# Fitting a helical minibinder to a ubiquitin-like protein from Chloroflexota

A phenylalanine on one of the target's strands, with isoleucine and leucine nearby, forms an oily patch in a site otherwise rich in charged side chains. The target is a ubiquitin-like domain-containing protein from Chloroflexota, possibly just one domain of it, and the binder is an 82-residue minibinder with two helices. Every structure and change in binding described here is computed, and none has been measured.

Target sequence: MKDTVEVFLQGPGLAITLVKLPIDGKISDLIEQAREKGLKIGADEKPDVWLENAEEPLKSGSSLAEAGIKSRSRVHVHTCRQIHVTVNFNNQSHQHPFIPSSTVGDVKEWAAKKFNLKEVDVSEYVLQVCRTSNRPKEDTQVGYFAEPGQCTACFDLVPEQRVEG

Starting binder: QASSSSRRRRRRRRRRRRIIRNKLRQIARLRREMQRLMRRIRRRRRSGGGNEEEEEAIAIDEYELERAYERILRILRRIARQ

Backbone model:
């Protein structure tokens, strides 16, 4: 008998984690569990919750059931409605707004079009977080990289490394 | 000029094969990720099973394993449409 739902969530600086909620819970309960797991959102801040693959945030005040959240749903909790993502390639830069639940893969797809990469070449490139060696998995949500209050993220489009080739 | 239509057909076939090859490469990477996750799950069960934190870590790893598998299935369906 299931009296709880288990939800996987991500947010700014919070790697994917599991939260357990009553089956009759609300979006506000999910936000409180995100805070308990270490998400830094101030008490006077009102974050949005984004269901995976949704274009709009969930309606605040909804129950989990009304929002379509069920066990194993993936959500993103973020205060930014848009993350302004910059991608650098060959000394050029382009910027585009993404919703926080957009993935690194979505950004790479957009960047490939912007920089006119052919489809067959796209798999030869990865995104790397600017000024770091961090190459995140493509299903990582971009809100993870946005510093609180900044609503921005930066990536370099670089060749997937063939060190000895 | 008959050869120009033949060259167009050859270019389309080569592009399709390259796209499929790239998708198969993606699958291979996902399979390796799945293997790493399975090894990690086995280690966690051997060394520490029974406390709540370790069970949550296993649940997250099992979720990531399922997502990798689902990604492979989506890629295979796209190959089948080629």
């Amino acid at each position: 008998m299931k009296d709880t739902v288990e939800v996987f969530l991500q947010g700014p600086g919070l790697a994917i984690t599991l939260v357990k909620l009553p089956i009759d819970g609300k979006i506000s309960d999910l936000i409180e569990q995100a805070r308990e797991k270490g998400l830094k959102i101030g008490a006077d801040e009102k974050p949005d919750v984004w269901l995976e693959n949704a274009e709009e945030p969930l309606k605040s005040g909804s129950s989990l059931a009304e929002a379509g959240i069920k066990s194993r749903s993936r959500v993103h909790v973020h205060t930014c409605r848009q993350i302004h993502v910059t991608v650098n390639f060959n000394n050029q830069s382009h910027q585009h707004p993404f919703i926080p639940s957009s993935t690194v893969g979505d950004v790479k797809e957009w960047a490939a079009k912007k920089f006119n990469l052919k489809e067959v070449d796209v798999s030869e490139y990865v995104l790397q977080v600017c000024r770091t060696s961090n190459r995140p998995k493509e299903d990582t949500q971009v809100g993870y990289f946005a510093e609180p209050g900044q609503c921005t993220a930066c990536f370099d489009l670089v060749p997937e490394q063939r060190v000895e080739g | 000029q008959a050869s120009s239509s033949s060259r167009r057909r050859r270019r389309r076939r080569r592009r399709r094969r390259r796209i499929i090859r790239n998708k198969l490469r993606q699958i291979a990477r996902l399979r390796r990720e799945m293997q790493r996750l399975m090894r990690r799950i086995r280690r966690r069960r051997r060394s520490g099973g029974g406390n709540e934190e370790e069970e949550e870590a296993i649940a997250i790893d099992e979720y990531e394993l399922e997502r990798a598998y689902e990604r492979i299935l989506r890629i295979l369906r796209r190959i089948a449409r080629q």

The binder's first helix runs past target E119 and V120 and forms salt bridges with target E124, E160 and K137. The second lays its I60 and Y63 over the oily patch of target F8, I16, T17 and L18, with charge pairs on either side. Mutations always refer to the binder, and each design is built on the best design so far and compared with it.

## The second helix and the strand patch

I19T/E64D/E66I/R67Q is predicted to make the binder bind worse, and the starting design stays. Beforehand, binder I19 rests against target E119, E66 pairs with target R72, and R67 bridges target E52 and D139, while E64 sits near the like charge of target D139. The mutant cannot be placed reliably, so its contacts are unknown. Removing the charges at 66 and 67 together may contribute, but no single mutation can be blamed.

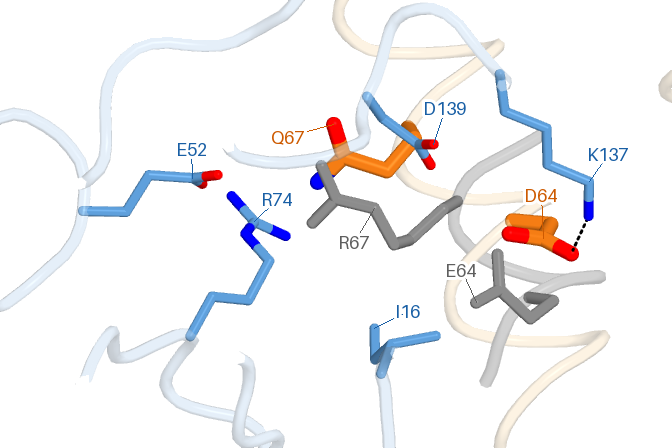
R67Q and E64D near target I16, E52, R74, K137 and D139, with old side chains in gray, new ones in orange and target residues in blue. Dashes in these pictures mark polar contacts in a single prediction; only those that persist from model to model count as bonds in the text.

E56Y/A59M is likely to be severely detrimental to binding and is dropped. Binder E56 has been forming a salt bridge with target K37, and the small A59 only grazes target F8 and L18. Again there is no trustworthy bound structure. Tyrosine cannot supply the negative charge, and the added bulk may crowd the edge of the patch, though both explanations are inferences.

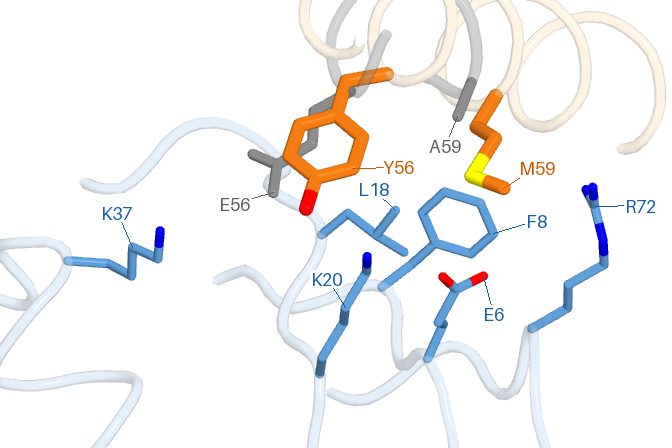
E56Y and A59M beside target F8, L18, K20 and K37.

Against the starting design, R67K likely wins on binding and is carried forward. Lysine keeps the salt bridge to target E52 and stays near the positive target R74, but merely touches D139 where arginine paired with it. Elsewhere, binder I60 trades target L18 for F8 and I16, and binder E62 gains a salt bridge to target R72. The benefit may lie in this resettling of the helix, since the lysine's own contacts do not explain it.

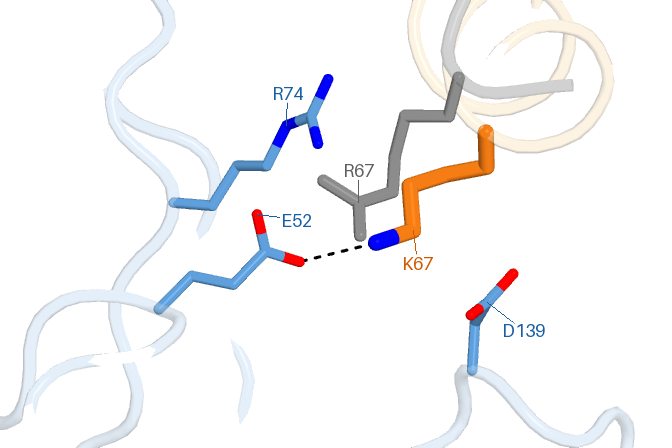
R67K among target E52, R74 and D139.

With A59K/Y63F, predicted affinity holds, and the pair is not kept. Binder K59 reaches target L18 and pairs with E6, at the price of approaching the positive K20. Binder F63 keeps the ring contacts with target F8, I16 and R74 but lacks the hydroxyl that hydrogen-bonded to Q10. Binder E62 and E66 also lose their bridges to target R72 and R74, respectively, so gains and losses may cancel.

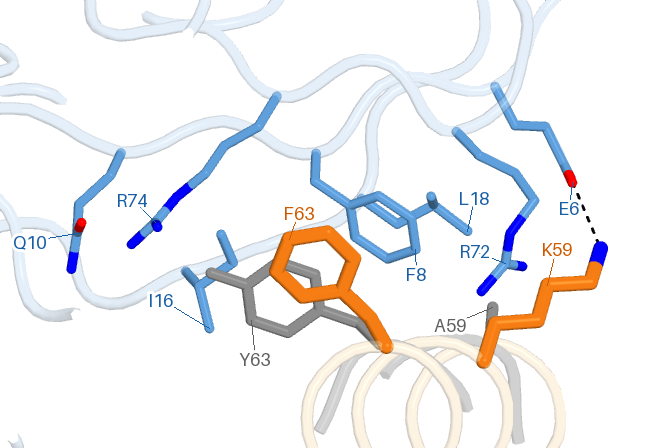
Y63F and A59K against target E6, F8, Q10, I16, L18 and R74.

The model suggests that K67R/R71Q does not affect recognition of the target, so the best design so far is unchanged. Arginine at 67 restores the bridge to target D139. Binder Q71 removes a positive charge near target K137 and just brushes D139. Meanwhile, the bridge from binder E62 to target R72 and the hydrogen bond from binder Y63 to target Q10 disappear. Tidier charges at one spot need not improve the whole interface.

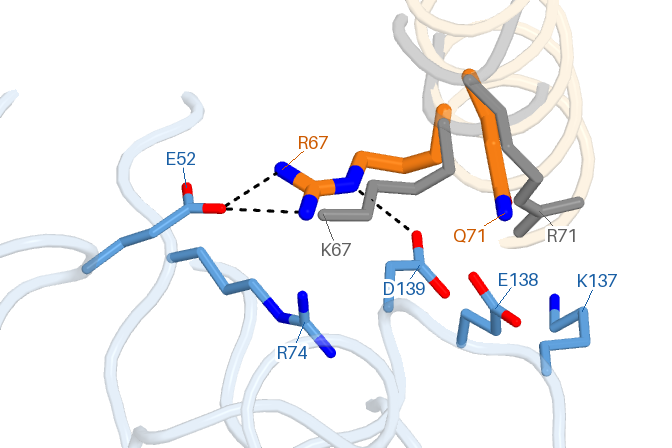
K67R and R71Q near target E52, R74, K137, E138 and D139.

## The first helix and its partner across the site

Q26H likely gives a looser binder than the best design so far and is discarded. Neither glutamine nor histidine at this first-helix position keeps up a contact with the target. Binder E66, on the other helix, loses its salt bridge to target R72, but the contacts do not show how the mutation would cause that.

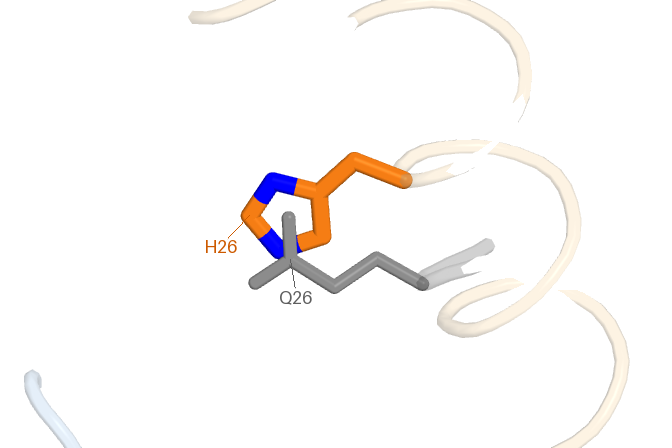
Q26H, with no target residue near enough to be drawn.

R15D/I60V/Y63F/K67R is predicted to make the binder bind better, and it becomes the best design so far. Binder D15 still lies against target V120, without the repulsion that arginine faced from K118. The smaller V60 keeps target F8 and T17 and gives up I16, which F63 still covers. Binder R67 again bridges target E52 and D139, and binder N22 gains a hydrogen bond to target S123.

Relief of the repulsion at 15 is a plausible reason for the gain. Y63F and K67R have each appeared in a tie, but with different partners, so the credit cannot be divided.

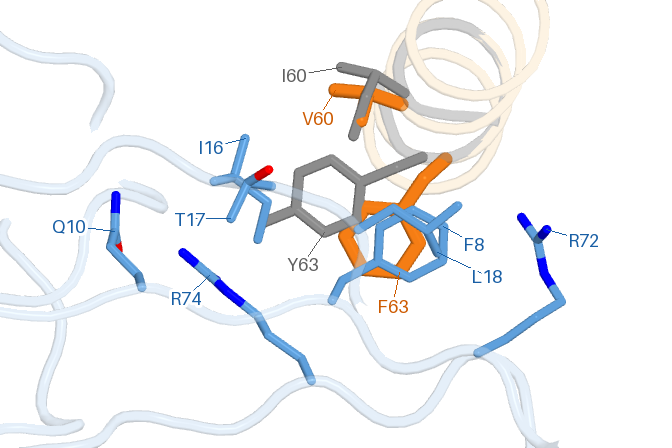
Y63F and I60V over target F8, Q10, I16, T17, L18 and R74.

## The rim of the interface

E62Q is likely neutral for binding and is left behind. In the best design so far, binder E62 only skims target R72, and glutamine does the same. A charge that is no longer paired apparently costs little to remove.

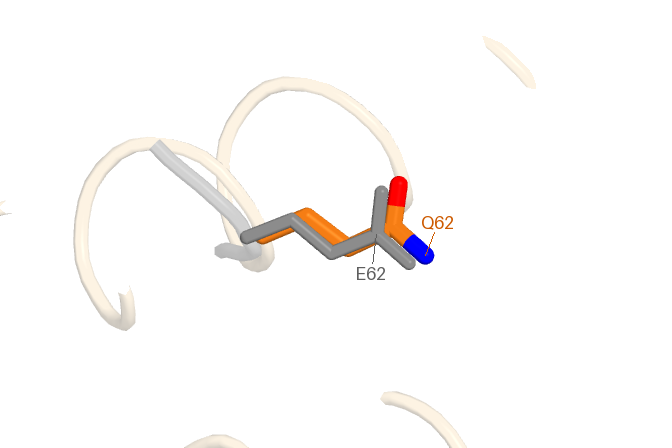
E62Q, shown without target residues because none is close enough.

E64V likely ties on binding and is not adopted. Binder E64, which now pairs with target K137, gives way to a valine that scarcely reaches target I16. Salt bridges exposed to water often contribute little, which may be the case here.

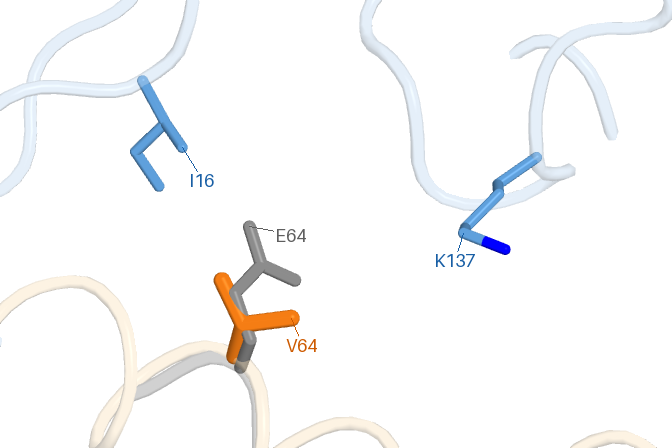
E64V with target I16 and K137.

When D15P goes into the binder, predicted affinity stays level, and aspartate is retained. Proline makes lighter contact with target V120, while binder N22 gains a hydrogen bond to that residue's backbone and binder R29 settles against target E160. Neither aspartate nor proline is positive, which fits the idea that losing arginine matters more here than gaining an acid.

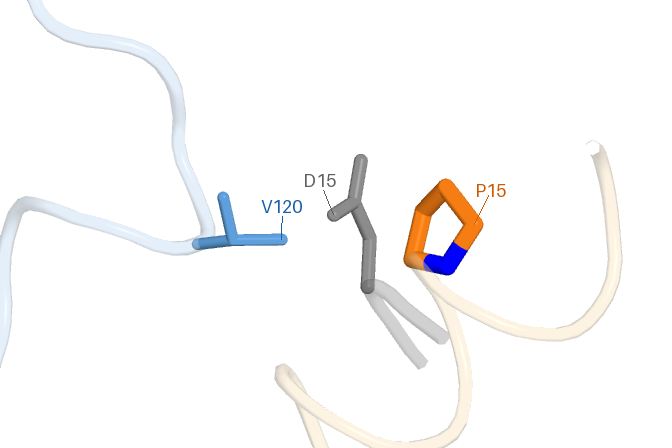
D15P next to target V120.

According to the model, E64L leaves recognition of the target unchanged, so E64 stays. Leucine is long enough to press against target I16, and binder V60 picks up target L18, but the bridge to target K137 is lost. With glutamate, valine and leucine performing alike, position 64 appears tolerant.

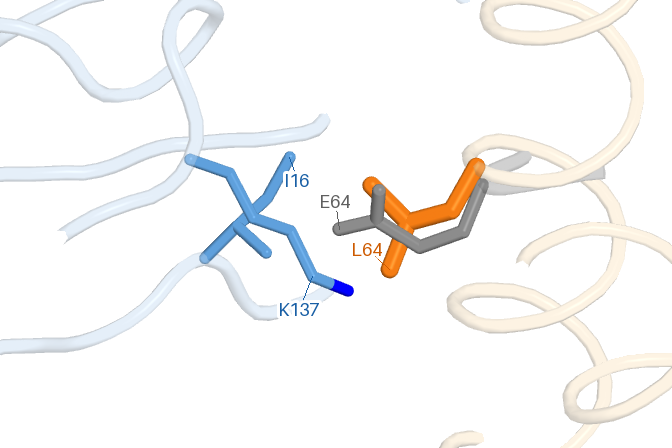
E64L with target I16 and K137.

## The E119–V120 surface and the binder's C-terminal stretch

I19L/R71Q likely gives a tighter binder, and both mutations are carried forward. Binder L19 touches target E119 and V120, just as isoleucine did. Binder R71, by now paired with target E138, becomes a glutamine with no lasting contact. Leucine favors helices more than isoleucine does and may fit this surface better. R71Q was earlier part of a tie, which hints at I19L as the cause, but neither mutation is tested alone.

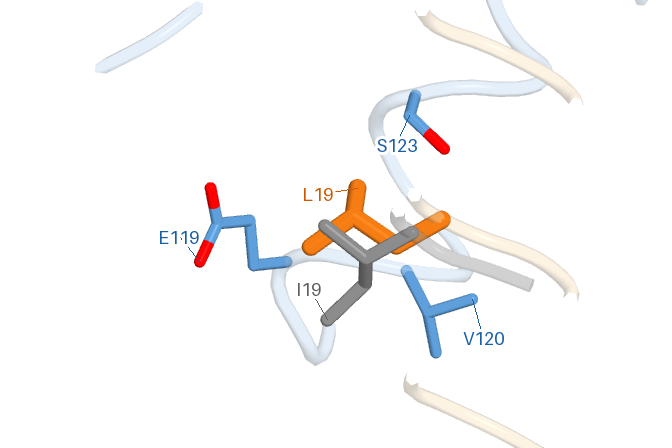
I19L against target E119, V120 and S123.

Q82L is predicted to make the binder bind better and is kept. This is the binder's last residue, in a loop beyond the second helix, and it has no persistent contact with the target before or after. The contacts offer no explanation for the gain.

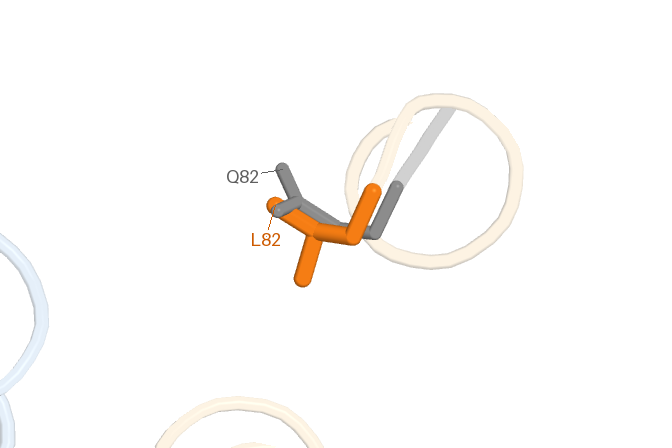
Q82L, with no target residue within drawing range.

## The strand patch and the charge pairs across the site

R18E/E33Q/E56V/V60Y is likely to be strongly detrimental to binding and is rejected. In the best design so far, binder R18 lies on target V120 and bridges D121 and E124, while binder E33 pairs with target K137. Binder E56 contacts target L18 and K37, and V60 sits on target F8 and T17.

The mutant yields no dependable placement. Glutamate at 18 would face acids, positions 33 and 56 lose their charges, and tyrosine may be too large at 60. Any of these could be responsible.

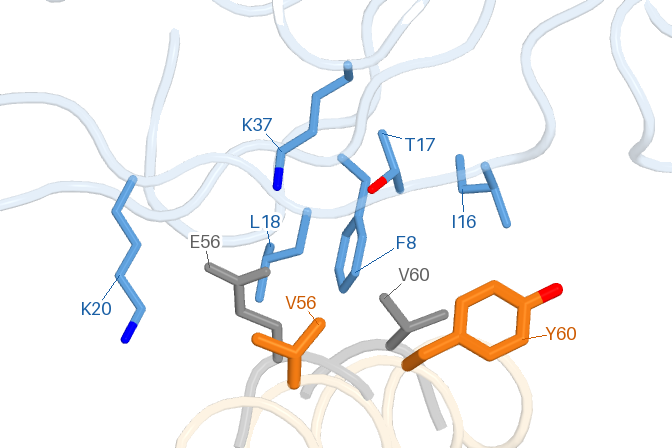
V60Y and E56V near target F8, I16, T17, L18, K20 and K37.

E56D/A59K likely ties with the best design so far and is set aside. The shorter binder D56 still touches target L18 but pairs with K20 instead of K37. Binder K59 again reaches target E6 and L18 near the like charge of K20, which also gains a bridge to the binder's own E52. An acid at 56 thus seems able to switch lysine partners, and a long side chain at 59 is not necessarily harmful.

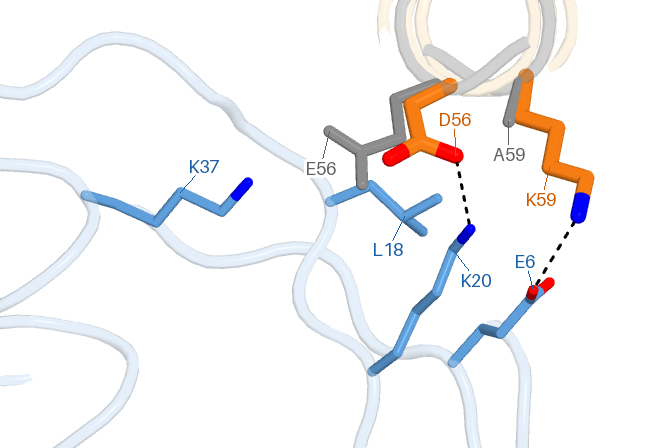
A59K and E56D among target E6, L18, K20 and K37.

With E66Q, computed affinity holds, and glutamate is kept. The salt bridge from binder E66 to target R72 fades to a glancing contact, while binder D15 gains a bridge to target K118. The pairing at 66 appears dispensable, at least with that possible compensation.

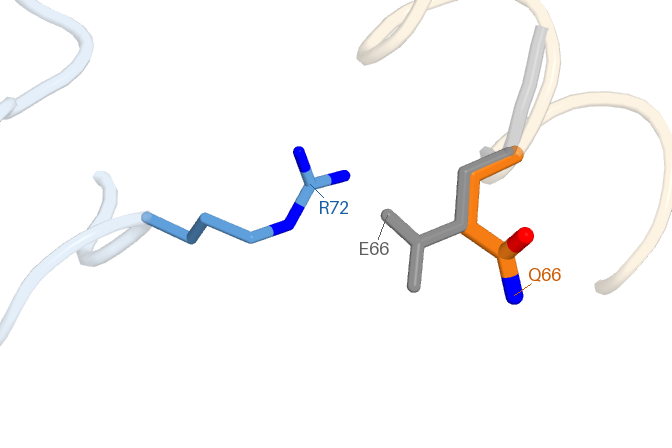
E66Q beside target R72.

## The complete interface

The best design overall carries R15D/I19L/I60V/Y63F/R71Q/Q82L, with position 67 back at its original arginine. It is predicted to bind far better than the starting design, and its interface is modelled with confidence.

Final binder: QASSSSRRRRRRRRDRRRLIRNKLRQIARLRREMQRLMRRIRRRRRSGGGNEEEEEAIAVDEFELERAYEQILRILRRIARL

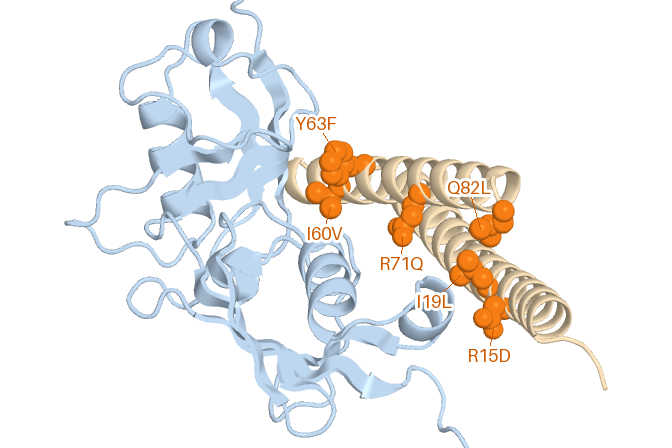
The whole final complex, with the target in pale blue, the binder in pale orange and side chains that differ from the start as orange spheres.

## What this target wants

The predictions favor nonpolar contact on two surfaces. Over target F8, I16 and T17, that means a compact branched side chain at binder position 60 and an aromatic ring at 63, whose hydroxyl appears optional. Against target E119 and V120, they favor leucine at 19, with a residue at 15 that does not repel target K118.

Around these surfaces, the favored design matches charges. Binder R18 meets target D121 and E124, binder K23 and R78 meet target E119, and binder R29 meets target E160. Binder N22 adds hydrogen bonds to target S123 and E124. Arginine or lysine at 67 serves target E52, while acids at 33 and 56 serve the target's lysines. Positions 62, 64 and 66 accept the neutral replacements tried singly, and leucine at 82 is favored for reasons the contacts do not reveal.

The predictions argue against histidine at 26 and against disrupting several charge pairs at once. The largest predicted losses both combine removal of the acid at 56 with added bulk at 59 or 60, so that combination is best avoided, even though its parts are never tested separately.